Designing a minibinder for a plasmid stabilization protein

The target is a plasmid stabilization system protein, or possibly one domain of it, from candidate phyla bacteria. The binding site is mostly loop, with a little helix and some neighboring strand.

The target sequence: MKIVESHKFRKSFNSLDISVKRKTQKQFNLFLQNVFHPSLNTEKLEPKNKNIWSFRIDKNFRVIFTFTDKEKIYILDIGPHNIYKKIK

The starting binder, a helical protein of 94 residues: QSFKTNSEYMDYVGKLALKIYKKAKKKVKLSKKLQKQILRALAKALKILKESKIWANPEQLFALAVNIIKGKLSKKDRKKLMKFYKAFVKIANQ

The two are predicted to dock like this:
Amino acid sequence: MKIVESHKFRKSFNSLDISVKRKTQKQFNLFLQNVFHPSLNTEKLEPKNKNIWSFRIDKNFRVIFTFTDKEKIYILDIGPHNIYKKIK
Amino acid sequence: QSFKTNSEYMDYVGKLALKIYKKAKKKVKLSKKLQKQILRALAKALKILKESKIWANPEQLFALAVNIIKGKLSKKDRKKLMKFYKAFVKIANQ
């Protein structure tokens, strides 16, 4: 699978504390191995028809993403665990 | 192999996952209750992957099933599930 990062994600990531940045890199290593790796708690978000998914960085932070073309993933953003409620 | 649709491909992957599941059962004992829960989660995971048009391999399919069910299990059953998952992954990569 190929991963493409949005500009929004890059801006949000760059604004994080260094400790959260390091955790994010660690979790992305697992994500690259398997997007559904059990340590990520990957889940499809409501509403299901938008095809938006999340995976866990830690108790406070999530990454949201979508599957695009065959074997491509588009990383939408990183933020607090309620970030998906603010997507319009 | 050549597959025309995601559904055809994912059905094939489901069959492979069941073969790997059967081999993993020989290495890690599971209660009949946990076996039923895992198989239901595999079916649900397969449905989600088809509906989402995701072209997953057997390891990815099983990992999604684990994510669906592990939060609903007792601590004891979660530990057993994770031992089984590791055996599944090992066999899938042989």

In the starting complex, the binder's second, third and fourth helices gather around target Phe36 and Pro38, while its Ile48 and Ile54 meet target Trp53. All structures and binding effects here are computed estimates, untested by experiment. Each trial makes one substitution in the running best, initially the starting binder.

Is predicted binding stronger or weaker with Leu49→Ile? Neither; it is about equal. Leu49, in the binder's second helix, rests against target Phe36, whereas isoleucine only grazes the ring. That close contact seems dispensable, but the change offers no advantage and Leu49 stays.

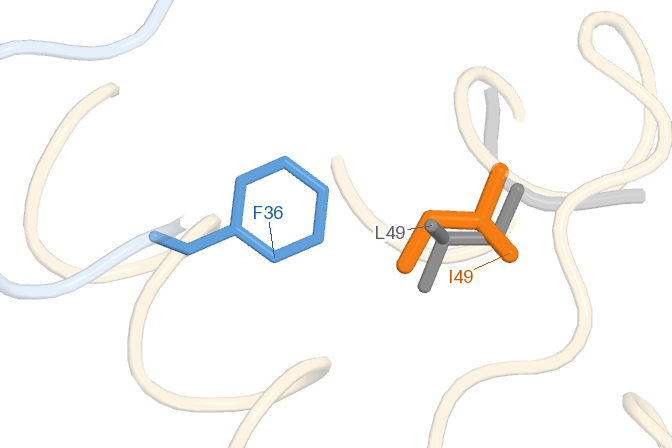
Leu49→Ile beside target Phe36, with the old side chain in gray, the new one in orange and the target in blue. Dashes in these pictures mark polar contacts in a single prediction; the description keeps to bonds found in a majority of the models.

What is the verdict on Ala63→Val? Highly detrimental, the prediction says. Ala63, in the binder's third helix, sets its methyl group against target Phe36. With valine, the complex can no longer be modeled with confidence. A branched side chain may be too bulky here, and Ala63 stays.

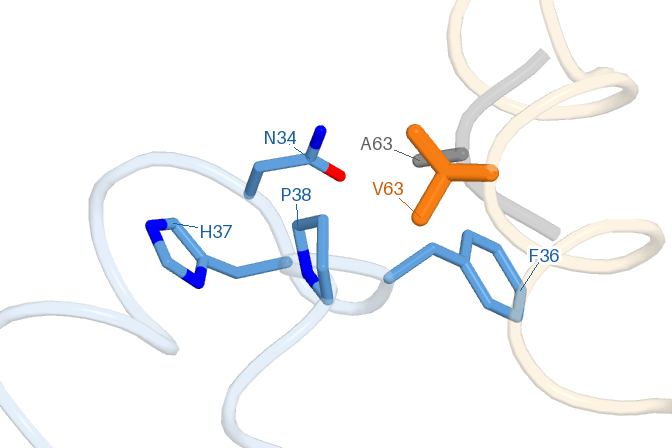
Ala63→Val with target Asn34, Phe36, His37 and Pro38.

Does Ala63→Glu compromise recognition of the target? Yes, predicted recognition suffers badly. Alanine's fit against target Phe36 gives way to an uncertain binding arrangement. Glutamate brings both length and negative charge beside an aromatic ring, and either could be responsible.

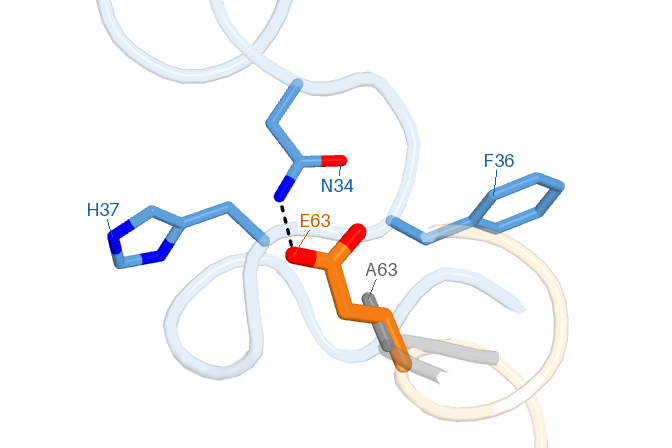
Ala63→Glu with target Asn34, Phe36 and His37.

Should Ala63→Gln make binding stronger or weaker? Much weaker, by prediction. Again, no reliable arrangement replaces the one that holds alanine against target Phe36. Glutamine is about glutamate's size but neutral, so crowding looks like the common problem. The running best keeps alanine.

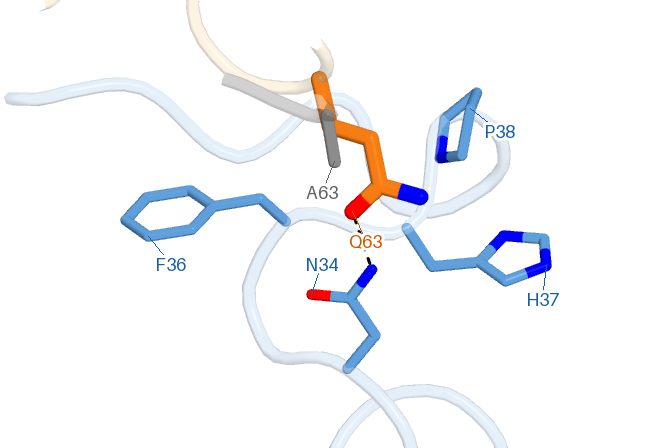
Ala63→Gln with target Asn34, Phe36, His37 and Pro38.

How does Asn67→Gln fare? It is predicted to be detrimental. Asn67, in the binder's third helix, hydrogen-bonds to the backbone of target Phe36. The longer glutamine bonds instead to the backbone at His37, Pro38 and Asn41, and leans on the last two. Despite this wider network, the original bond may be the better fit, so Asn67 stays.

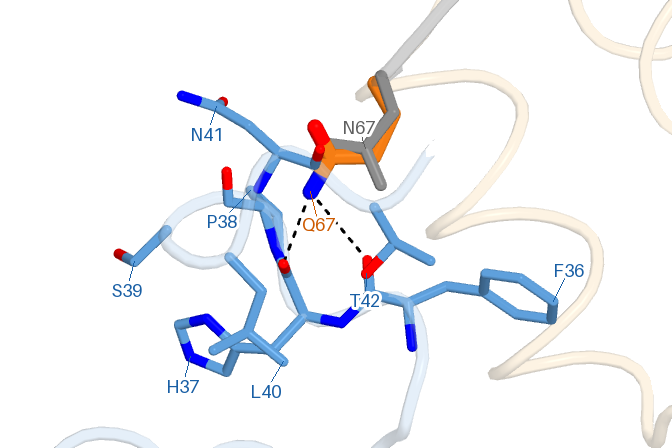
Asn67→Gln with the target stretch from Phe36 to Thr42.

Does the binder's Lys70→Leu substitution impair recognition? No, predicted recognition is essentially unaffected. This third-helix lysine hydrogen-bonds to target Asn41 and the backbone of Pro38, while leucine merely brushes Pro38. Those bonds apparently add little, perhaps because water competes for them. Lysine is retained.

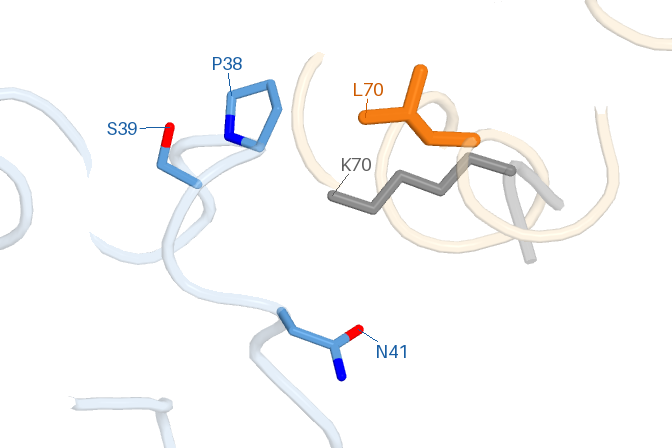
Binder Lys70→Leu with target Pro38, Ser39 and Asn41.

Stronger or weaker binding with Gln60→Arg? Much weaker, according to the prediction. Gln60, in the binder's third helix, makes only glancing contact with target Asn34 and Phe36, yet arginine leaves the binder's placement in doubt. Its length or charge may be unwelcome, though such light contacts do not explain so large a loss. Gln60 stays.

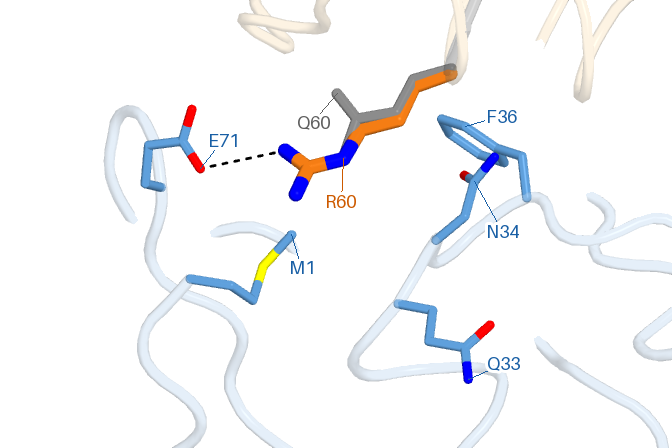
Gln60→Arg with nearby target residues, including Gln33, Asn34 and Phe36.

What is the verdict on Leu64→Val? Detrimental, as modeled. Both side chains reach target Phe36 from the binder's third helix, and with valine, binder Ile54 also settles against that ring. The contacts show no obvious loss, but valine is shorter and less suited to helices, which could loosen the fit. Leu64 stays.

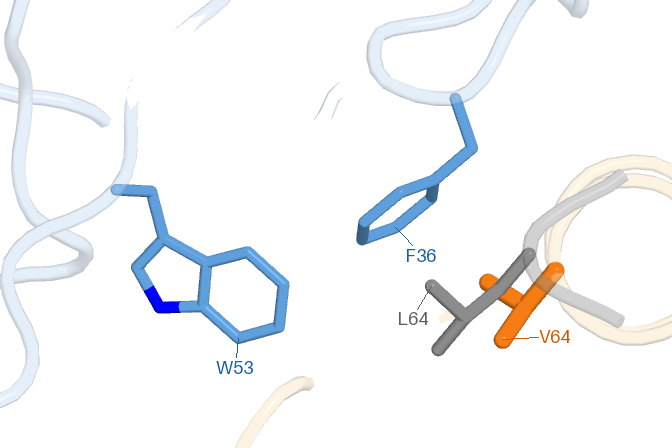
Leu64→Val with target Phe36 and Trp53.

Does Ala63→Ser compromise recognition? No, predicted recognition improves. Serine preserves alanine's contact with target Phe36 and adds a hydrogen bond to target Asn34. It seems small enough to fit where valine, glutamate and glutamine do not, while offering a hydroxyl to a polar neighbor. The Ser63 variant becomes the running best.

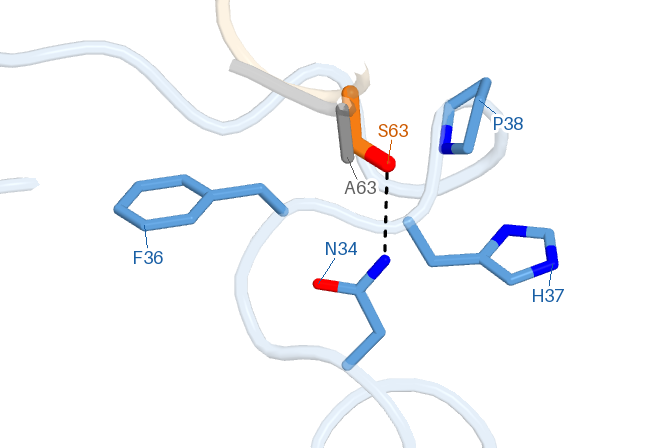
Ala63→Ser with target Asn34, Phe36, His37 and Pro38.

Is binding expected to be stronger or weaker with Tyr85→Trp? Stronger. Tyr85, in the binder's fourth helix, lies against target Pro38, and tryptophan covers both Pro38 and His37. Aromatic faces pair well with proline and histidine rings, so the broader surface plausibly explains the gain. Trp85 joins Ser63 in the running best.

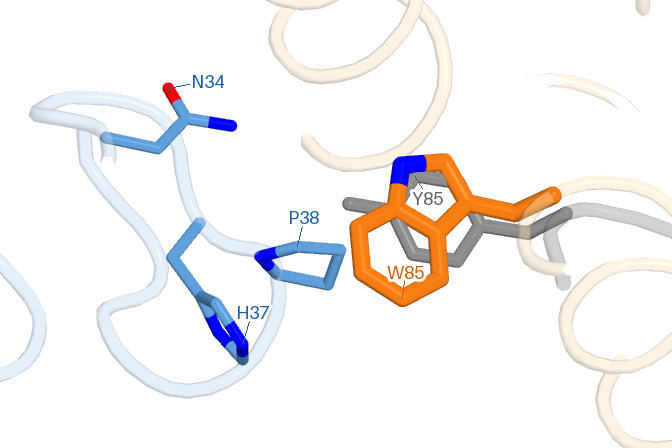
Tyr85→Trp with target Asn34, His37 and Pro38.

And the verdict on Val66→Ile? Neutral, in the prediction. Valine and isoleucine both nestle against target Pro38 from the binder's third helix. The extra carbon finds no new partner, suggesting that either branched hydrophobic residue will serve. Val66 stays.

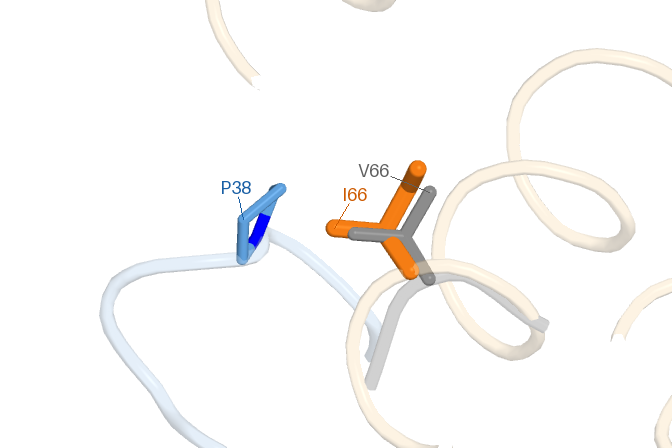
Val66→Ile beside target Pro38.

Does Trp85→Val harm recognition? Yes, predicted recognition is severely compromised. Tryptophan spans target His37 and Pro38, but valine makes no lasting contact with the target, and binder Asn67 also stops resting against target Asn41. Being hydrophobic is apparently not enough without the reach, so Trp85 stays.

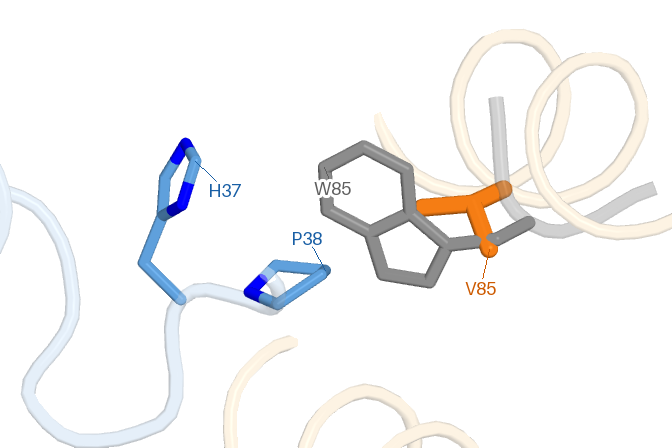
Trp85→Val with target His37 and Pro38.

Which way does Ser52→Asp move binding, stronger or weaker? Stronger, by prediction. Ser52, in the binder's second helix, hydrogen-bonds to target Lys44. Aspartate lies against that lysine and forms a salt bridge with it, so complementary charge is the likely benefit. Asp52 enters the running best alongside Ser63 and Trp85.

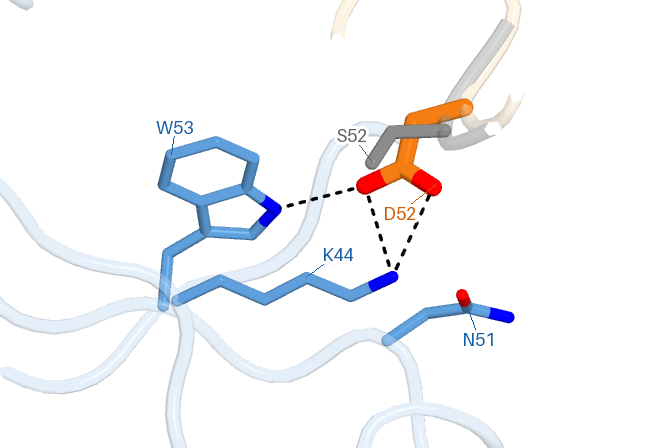
Ser52→Asp with target Lys44, Asn51 and Trp53.

What is the verdict on Asn57→Thr? It is predicted to be neutral. Neither side chain keeps contact with the target from this binder loop, which fits an indifference to the swap. Binder Gln60 does draw closer to target Phe36, without evident benefit. Asn57 stays.

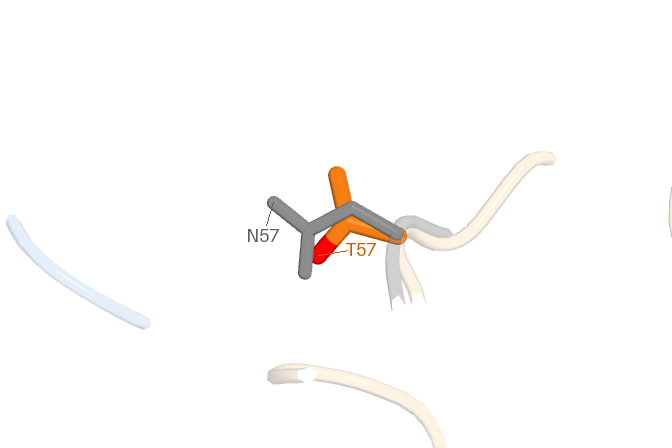
Asn57→Thr, with no target residue close enough to be drawn.

Does Trp85→Asn compromise recognition? Yes, predicted recognition declines. In place of tryptophan's broad contact with target His37 and Pro38, asparagine just skims Pro38. The loss is milder than with valine, but both results suggest that this position needs a large ring. Trp85 stays.

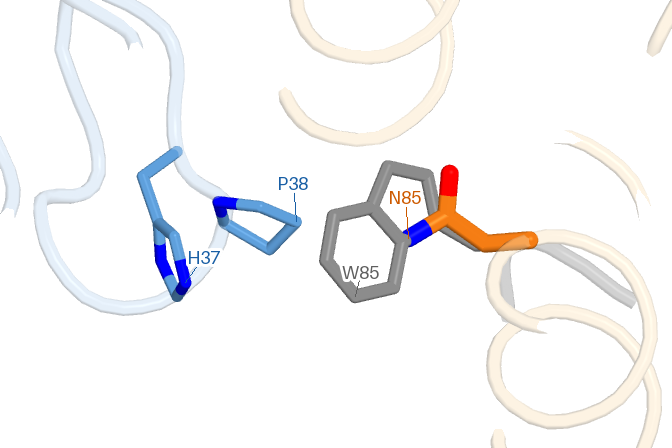
Trp85→Asn with target His37 and Pro38.

Is modeled binding stronger or weaker with the binder's Lys70→Asn? Neither; it is about equal. The shorter asparagine gives up lysine's hydrogen bonds to target Pro38 and Asn41 and has no persistent contact of its own. As with leucine, those bonds appear expendable. The running best keeps lysine.

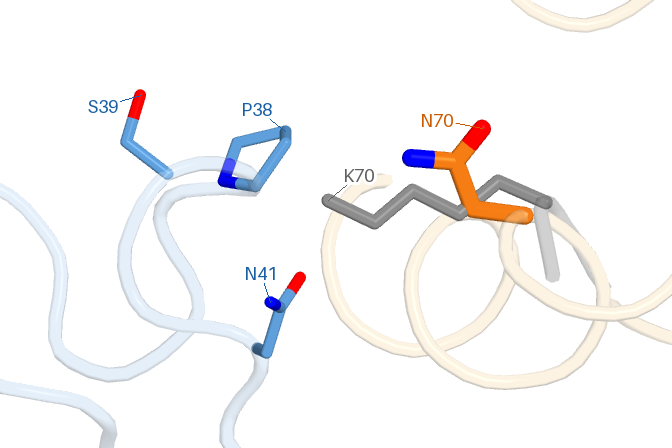
Binder Lys70→Asn with target Pro38, Ser39 and Asn41.

The best design overall carries Ser52→Asp, Ala63→Ser and Tyr85→Trp. Its predicted binding is far better than that of the starting binder, and its interface is modeled with confidence.

The final sequence: QSFKTNSEYMDYVGKLALKIYKKAKKKVKLSKKLQKQILRALAKALKILKEDKIWANPEQLFSLAVNIIKGKLSKKDRKKLMKFWKAFVKIANQ

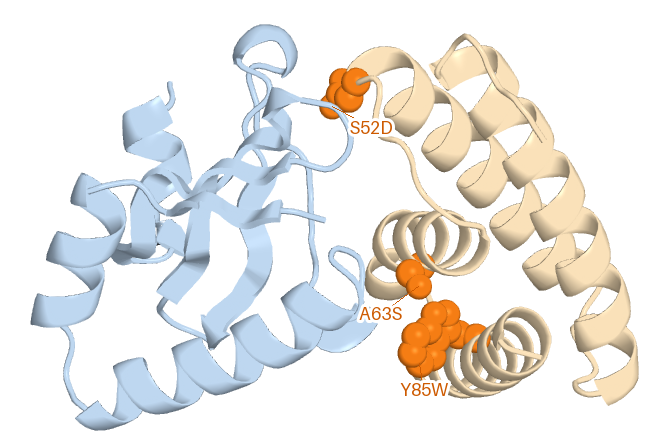
The whole final complex, with the target in pale blue, the binder in pale orange and the side chains that differ from the start as orange spheres.

The predictions favor a binder that closely surrounds target Phe36, His37 and Pro38. That means a small side chain at binder position 63, preferably serine bonding to target Asn34, with leucine at 64 against Phe36 and asparagine at 67 bonding to its backbone. Position 85 does best with a large aromatic residue, especially tryptophan, covering His37 and Pro38. Position 52 benefits from aspartate facing target Lys44.

Binder positions 49 and 66 accept isoleucine, 57 accepts threonine, and 70 can lose its hydrogen bonds at little predicted cost. The remaining contacts are modeled but never varied: binder Ile48 and Ile54 at target Trp53, Ile54 also at target Phe67, binder Trp55 at target Lys70, and binder Met82 at target Pro38.

The predictions argue most strongly against bulkier residues at binder position 63, arginine at 60 and valine at 85. They also disfavor asparagine at 85, valine at 64 and glutamine at 67, where extra hydrogen bonds do not make a better design.